Side-chain swaps in a nanobody against an NADH-dependent flavin reductase

The starting design is a 116-residue nanobody that sits across a set of strands and a neighbouring helix on its target, an NADH-dependent flavin reductase from Alphaproteobacteria. All structures and binding effects described here are computed, and none is measured.

Target sequence: MSDSAIFDATSIRALRDCCSRFATGVAVITTRTPEGDHGMTLSAFMSVSLDPPLICISVDKRAKMLPRIEASEQYVVNVLPEHMRAHALHFAGRPEAGLTDLFEERYGLPVLREAAAVIVTDLVQCVTAGDHVLLVGHVRHFRHDSFARPLLWYAGEFGSLAAWANPAI

Starting nanobody: EVQLVESGGGLVQAGGSLRLSCAASGSILYIRRMGWYRQAPGKQRVVVASIGLLGLADYSNSVKGRFTISRDNAKNTVYLQMNSLKPEDTAVYYCWLLGIRDKDYWGQGTQVTVSS

A model of the two together, with the target as the first chain:
Amino acid sequence: MSDSAIFDATSIRALRDCCSRFATGVAVITTRTPEGDHGMTLSAFMSVSLDPPLICISVDKRAKMLPRIEASEQYVVNVLPEHMRAHALHFAGRPEAGLTDLFEERYGLPVLREAAAVIVTDLVQCVTAGDHVLLVGHVRHFRHDSFARPLLWYAGEFGSLAAWANPAI
Amino acid sequence: EVQLVESGGGLVQAGGSLRLSCAASGSILYIRRMGWYRQAPGKQRVVVASIGLLGLADYSNSVKGRFTISRDNAKNTVYLQMNSLKPEDTAVYYCWLLGIRDKDYWGQGTQVTVSS
Repeated sequence: MSDSAIFDATSIRALRDCCSRFATGVAVITTRTPEGDHGMTLSAFMSVSLDPPLICISVDKRAKMLPRIEASEQYVVNVLPEHMRAHALHFAGRPEAGLTDLFEERYGLPVLREAAAVIVTDLVQCVTAGDHVLLVGHVRHFRHDSFARPLLWYAGEFGSLAAWANPAI
Repeated sequence: EVQLVESGGGLVQAGGSLRLSCAASGSILYIRRMGWYRQAPGKQRVVVASIGLLGLADYSNSVKGRFTISRDNAKNTVYLQMNSLKPEDTAVYYCWLLGIRDKDYWGQGTQVTVSS
């Protein structure tokens, strides 16, 4: 294992690889502008607060989604279930299939069909953090499918939950 | 409690300029939009300009090109630069904020009077 300097900017790939050991789900961020509906895949989502109800996403300053969220002042987090890997690739700029009719409208915003969880927000705070912006959203609506199994992201690869082993008493 | 402190109103001749400012203080946690409304004598209160969290501004048609809204998020302050003022701009100007849960907040108003 390389012991790269943690704060050496020339080691950006090594830092990304190290951070990828923190397994996450996968989400598609959606919003609506006068130009239409937009989506972007990311794994940089976290819950922030219950009162007030806040979540956060981290978006690259160069992402086309950023000015779109700035214009709409709203975003939706669509947590992907394990069968929606093609959607994750599509909204990451790598369409693998002729995916069509991807969105339904809820609350005036595009929501991804069959999402495992949907969190609709109003943008309430933005924090510039190096080459990213943290977008804090106040939760307006949310729902989830208790039976959905998540699409996972670990070490640069998609994955799925294993079955839960029952411990012996 | 949220408090809005407006400043910068007054009397000015037509063609002149004024700069309004409004600072928010107190227990407000998150401010989504900030703006200015005005109410001329005998008229309804109407929007003049508003500005979103990241600086996207909207203006009423009557002030486009003459007024500029800006905000300083670190200071929770909104500004309205009013140039090329006309007698029709005479009104009480109210600071407005939109917070979470669609709750809005209003200042006490500041008089702007434009003489010919």

Numbering runs sequentially along each chain, not by an antibody scheme. In the nanobody's CDR1, Y30 lies against target L54, V124 and Q125, while R32 and R33 form salt bridges with target D122 and E73, respectively. In CDR2, L53 covers the target strand from L123 to C126, the nanobody's own L54 sits between that strand and the helix, and L56 touches target A71. From CDR3, I100 rests on target P52 and H138, R101 pairs with target D51, and D102 pairs with target R140.

Round 1 makes two swaps in CDR1, L29->P and I31->V, and predicted affinity falls. L29 only grazes target P52 and the proline makes no lasting contact, while either residue at 31 just brushes target V124. Nearby, Y30 trades target Q125 for P52, which the nanobody's I100 loses. Proline restricts the backbone and may reshape the loop, but the two swaps cannot be separated. The starting design remains the baseline.

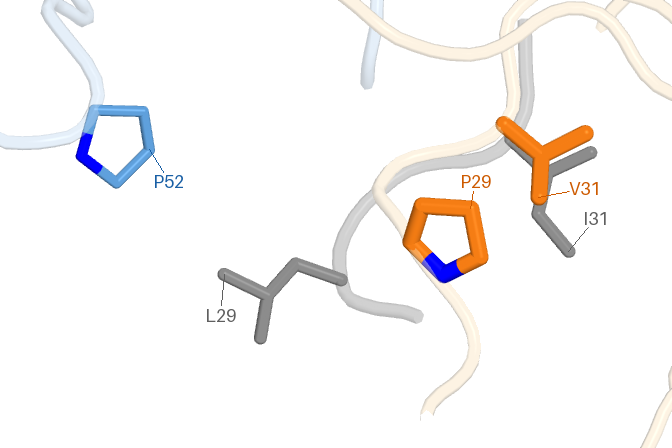
L29->P and I31->V near target P52, with old side chains in gray, new ones in orange and target residues in blue. Each close-up shows one of several predicted models, with close polar atoms joined by dashes; some don't hold up in repeat predictions, and the text doesn't count them.

Round 2 tries R32->G in CDR1, which the calculation strongly disfavors. The arginine lies against target D122 and V124 and forms a salt bridge with the aspartate. With glycine, the nanobody can no longer be placed with confidence. The pairing and packing seem to outweigh any repulsion from nearby target R140, although a more flexible backbone could also contribute.

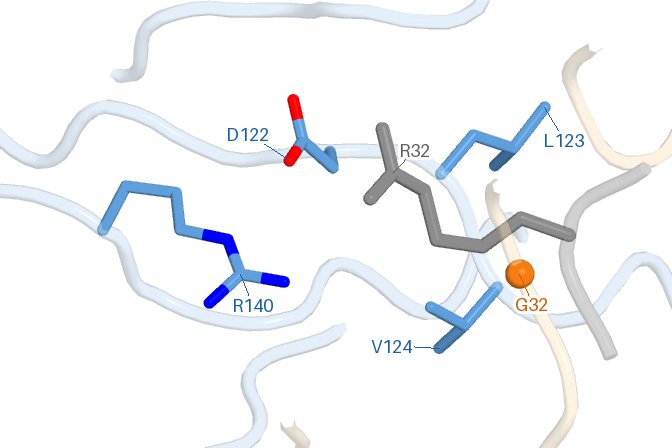
R32->G with target D122, L123, V124 and R140.

In round 3, Y30->L in CDR1 comes with L53->V in CDR2, and predicted affinity rises. L30 keeps the tyrosine's partners and adds target P52, while V53 covers the same stretch of strand as the leucine. The nanobody's L54 now reaches target L135 and its L56 reaches target E70, though R32 loses target V124 and I100 loses target P52. Smaller hydrophobic side chains may let CDR2 settle more snugly, but neither swap can take the credit alone. Both enter the baseline.

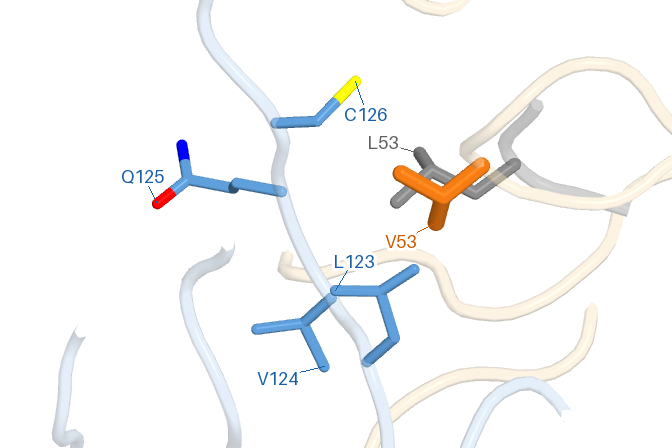
L53->V against target L123, V124, Q125 and C126.

Round 4 combines L30->F with L54->V on the nanobody, and the pair is disfavored by the calculation. F30 loses target P52. V54 keeps target E70 and C126 but no longer reaches L123 or L135, as one might expect of a shorter side chain. The neighbours loosen too: V53 loses target Q125 and C126, and R33 packs less against target E73. Poorer packing at either swapped position could be responsible.

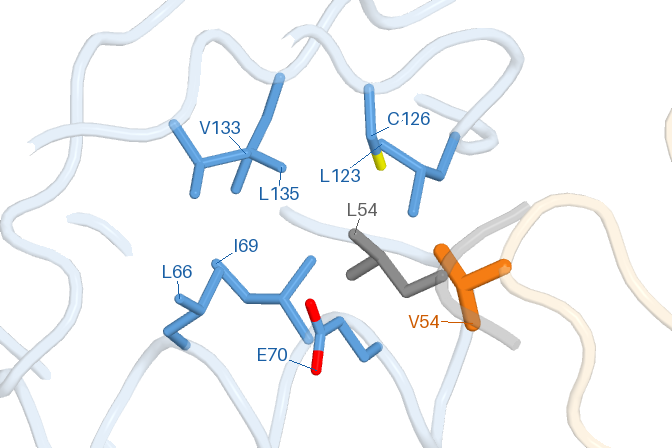
Nanobody L54->V among target L66, I69, E70, L123, C126, V133 and L135.

With R33->I in CDR1, round 5 sees predicted affinity fall sharply. R33 leans on the target's loop residue E73 and forms a salt bridge with it, whereas the variant has no reliable docked position. Isoleucine offers the glutamate neither a charge nor a side-chain hydrogen bond, which probably explains the loss.

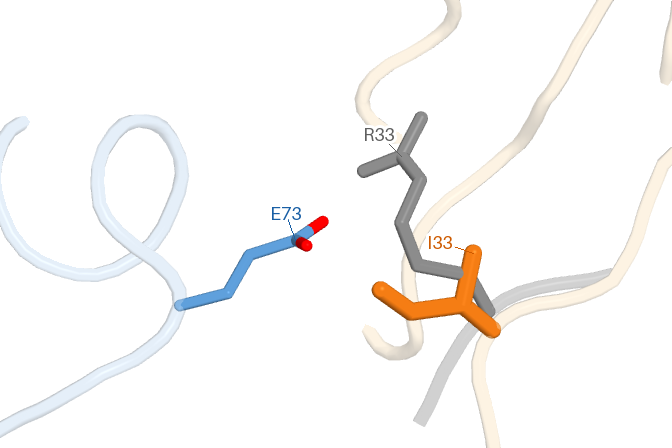
R33->I beside target E73, with the variant laid onto the earlier design's pose.

Round 6 brings I100->V in CDR3, and the calculation favors it. Valine, one carbon smaller, keeps the contact with target H138. Elsewhere, L30 loses target L54, and the nanobody's D102 is no longer close to target D122. Separating those negative charges may be the benefit, since the valine itself gains no partner. V100 is carried forward.

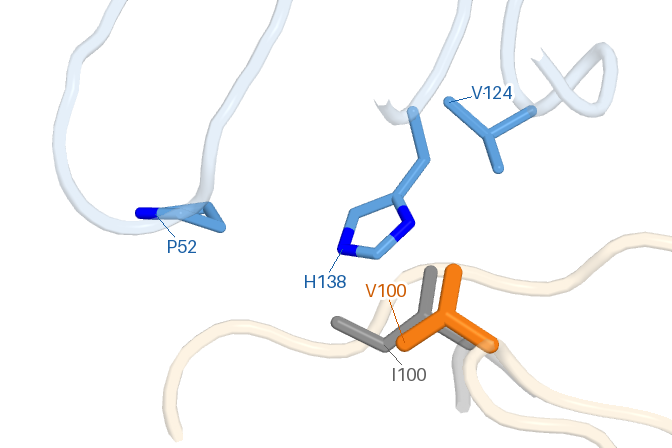
I100->V with target P52, V124 and H138.

Round 7 tests L30->F alone, and predicted affinity falls. The ring keeps target V124 but exchanges target P52 for target L54, and the nanobody's D102 is again near target D122. A new backbone hydrogen bond between nanobody L56 and target E70 apparently does not compensate. Leucine seems to fit this hydrophobic patch better than a rigid aromatic ring, which agrees with rounds 3 and 4.

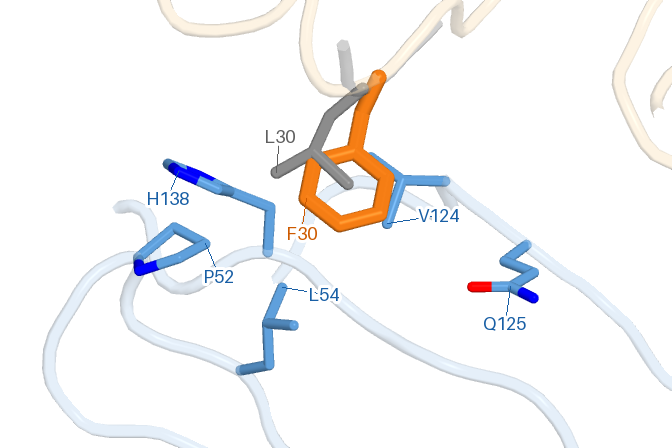
L30->F with target P52, L54, V124, Q125 and H138.

Round 8 pairs L56->H in CDR2 with D104->Q in CDR3, and predicted affinity rises. H56 keeps the leucine's contact with E70 on the target helix and gives up A71. Position 104 has no stable target contact before or after. Histidine may be a better neighbour for a glutamate, and removing a negative charge may help near an acidic surface, but the contacts do not establish the cause. Both swaps join the baseline.

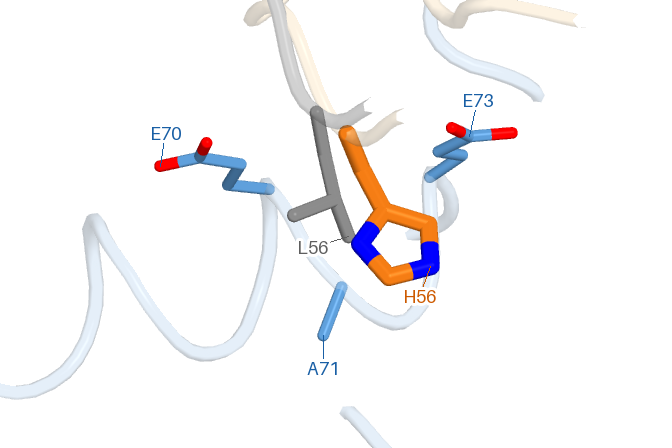
L56->H beside target E70, A71 and E73.

The nanobody swaps in round 9 are R32->W and L54->I, which together are heavily disfavored by the calculation. In the baseline, R32 pairs with target D122, and nanobody L54 nestles among target I69, E70, L123, C126 and L135. The variant yields no trustworthy arrangement to compare. Given round 2, replacing the salt bridge with a bulky neutral ring is a likely cause, though the isoleucine may add to it.

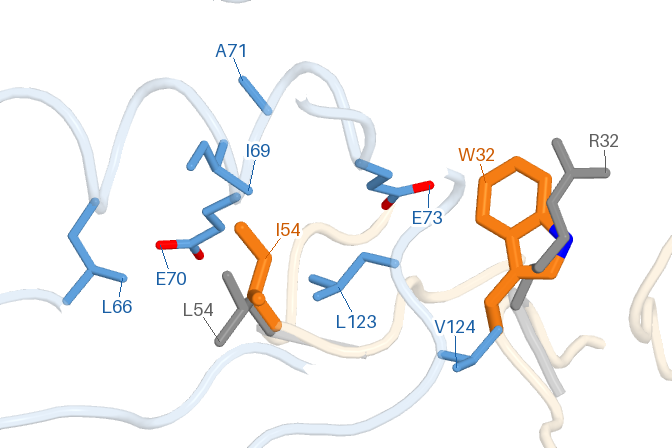
Nanobody R32->W and L54->I laid onto the earlier design's pose, with target L66, I69, E70, A71, E73, L123 and V124.

Round 10 restores two starting residues through V53->L and V100->I, and predicted affinity falls. Each touches the same target residues as the valine it replaces, so the differences lie around them. The nanobody's L54 loses target L135, L30 shifts from target P52 to target L54 and Q125, and D102 again approaches target D122. The extra bulk seems to disturb neighbouring contacts. Round 6 supports valine at 100, but the share belonging to position 53 is unresolved.

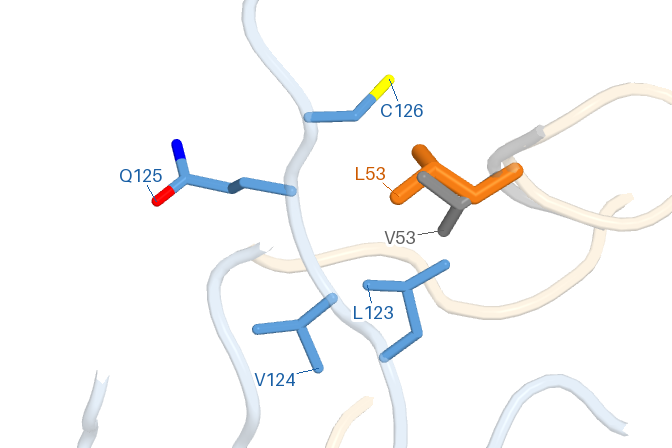
V53->L along the target strand from L123 to C126.

Round 11 makes the single swap R33->G, and the fall in predicted affinity is large. Both the packing and the salt bridge with target E73 disappear, and glycine puts nothing in their place. The other contacts hold, so together with round 5 this suggests that the arginine's interaction with the glutamate matters in its own right.

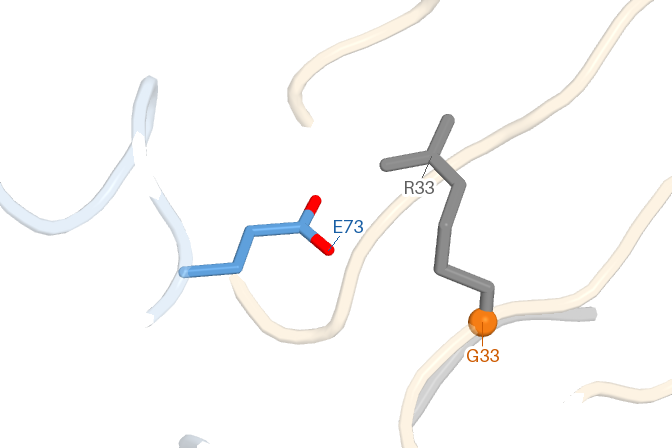
R33->G next to target E73.

In round 12 the nanobody takes L54->N and D102->W, a combination the calculation strongly disfavors. The first swap puts a polar amide where leucine fills a largely hydrophobic pocket, and the second removes the carboxylate that pairs with target R140. Either could be costly, and the modelled complex is too uncertain to show what the new side chains do.

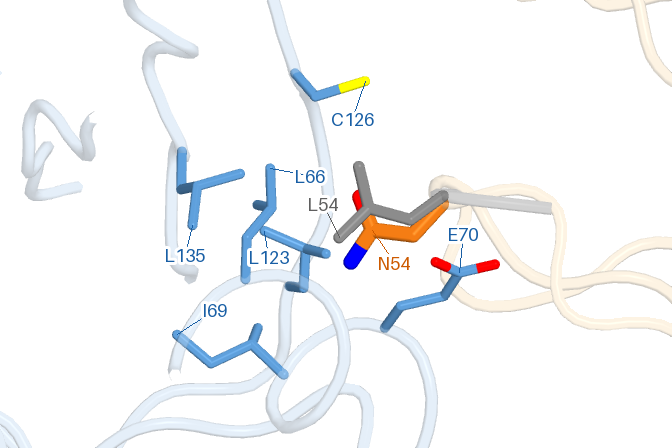
Nanobody L54->N laid onto the earlier design's pose, among target L66, I69, E70, L123, C126 and L135.

Round 13 tries the nanobody's L54->I by itself, and predicted affinity falls. Isoleucine retains target E70, L123 and C126 but misses I69 and L135, while the adjacent V53 loses target C126. The two side chains are the same size and similarly hydrophobic, so shape is the likely issue: branching next to the backbone seems to fill the pocket less well. The milder loss here also suggests that R32->W contributes substantially in round 9.

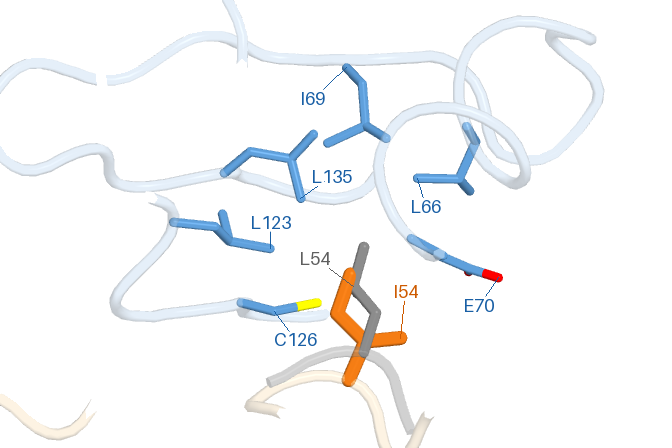
Nanobody L54->I with target L66, I69, E70, L123, C126 and L135.

At the same position, round 14 tries L54->F, which is disfavored by the calculation. The ring reaches target L66 and keeps E70, L123 and C126, yet it too loses target I69 and L135. V53 again comes off target C126, and D102 moves near target D122. Added volume apparently cannot replace leucine's fit between helix and strand, and the baseline keeps its leucine.

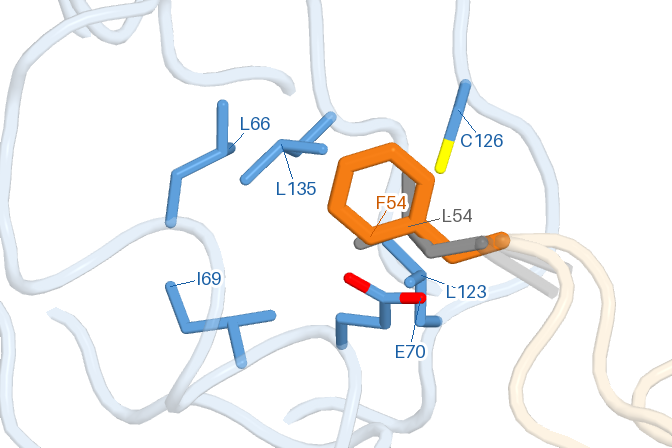
Nanobody L54->F surrounded by target L66, I69, E70, L123, C126 and L135.

Round 15 changes CDR1 with L30->V and R32->T, and predicted affinity falls steeply. V30 still touches target P52 and V124 and adds H138. T32, short and uncharged, only skims target D122, L123 and V124. Its salt bridge is gone, as is the one between nanobody D102 and target R140. The contacts point toward position 32, in line with the other swaps there, though the valine is not tested alone.

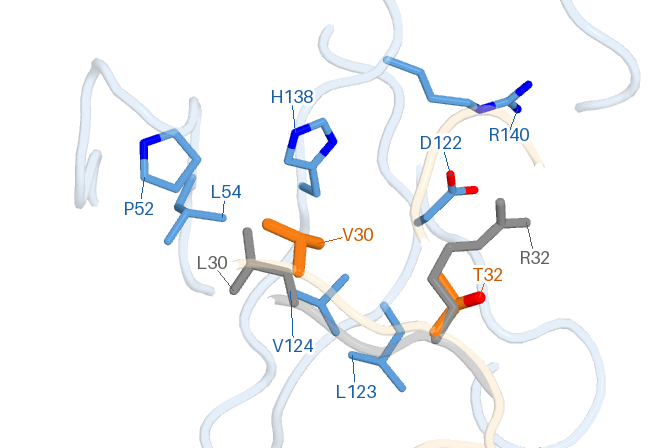
L30->V and R32->T with target P52, L54, D122, L123, V124, H138 and R140.

Round 16 introduces G52->A in the nanobody's CDR2, and the calculation disfavors it by a wide margin. Glycine hardly meets target E73, whereas alanine sits against it, and no contact is lost. The contacts alone therefore do not explain the result. The methyl group may crowd the glutamate that pairs with nanobody R33, or the loop may need a backbone conformation that glycine adopts more easily.

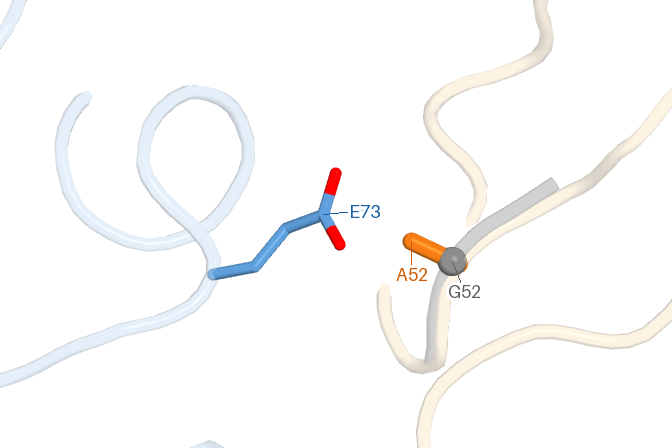
Nanobody G52->A beside target E73.

For round 17 the swaps are V53->Q and V100->W, and predicted affinity falls a long way. In the baseline, these compact side chains lie on the target's L123 to C126 strand and on its H138, respectively. With a longer polar residue at one site and a large ring at the other, no convincing binding geometry emerges. Lost hydrophobic packing and crowding are both plausible, and cannot be told apart here.

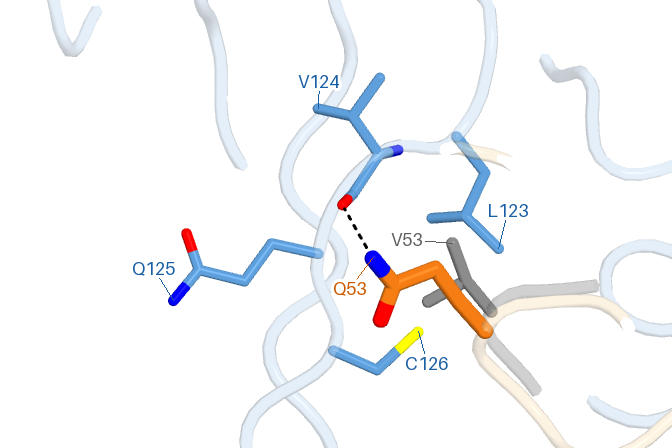
V53->Q with target L123, V124, Q125 and C126.

Round 18 joins L30->F to D102->T, and the result is strongly disfavored by the calculation. F30 keeps target P52 and V124 and adds target L54 and Q125, and R32 is no longer close to target R140. T102, however, loses the salt bridge to that arginine and finds no other steady partner. Since L30->F alone costs less in round 7, albeit on an earlier baseline, the missing charge pair probably accounts for the deeper fall.

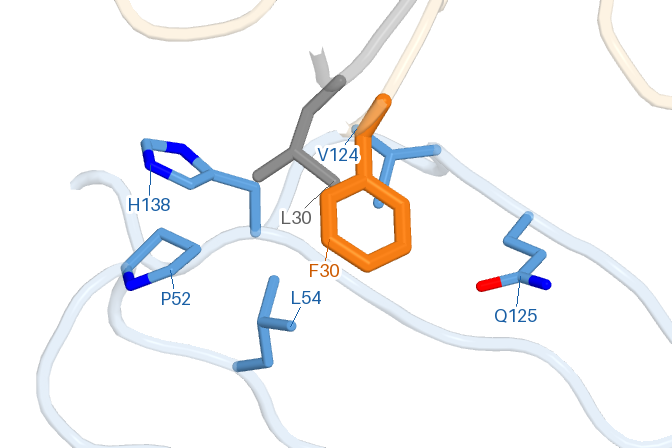
L30->F among target P52, L54, V124, Q125 and H138.

The best design overall is the baseline set in round 8, carrying Y30->L, L53->V, L56->H, I100->V and D104->Q. Its predicted affinity is far above that of the starting nanobody, and its interface is modelled with confidence.

Final nanobody: EVQLVESGGGLVQAGGSLRLSCAASGSILLIRRMGWYRQAPGKQRVVVASIGVLGHADYSNSVKGRFTISRDNAKNTVYLQMNSLKPEDTAVYYCWLLGVRDKQYWGQGTQVTVSS

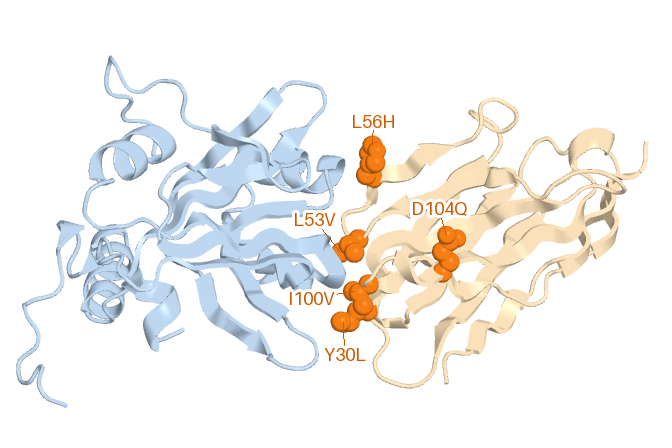
The whole final complex, with the target in pale blue, the nanobody in pale orange and the side chains that differ from the start as orange spheres.

Against this target, the predictions favor a closely fitted hydrophobic centre bordered by salt bridges. The charged anchors are nanobody R32 to target D122, R33 to target E73, and D102 to target R140. Every variant that replaces one suffers a large predicted loss, although only the arginines are tested singly. At the centre, the calculation prefers leucine at nanobody position 54, where it reaches both I69 on the target's helix and L135 on its strands, and glycine at nanobody position 52.

Around that centre, the predictions favor modest aliphatic side chains: leucine at 30 against target P52 and V124, valine at 100 against target H138 and, less certainly, valine at 53 along the strand. The nanobody's H56 and Q104 are supported only as a pair. The things to avoid, by these calculations, are aromatic bulk at nanobody positions 30 and 54, beta branching at 54, even a methyl group at 52, and any trade of a salt bridge for extra hydrophobic contact.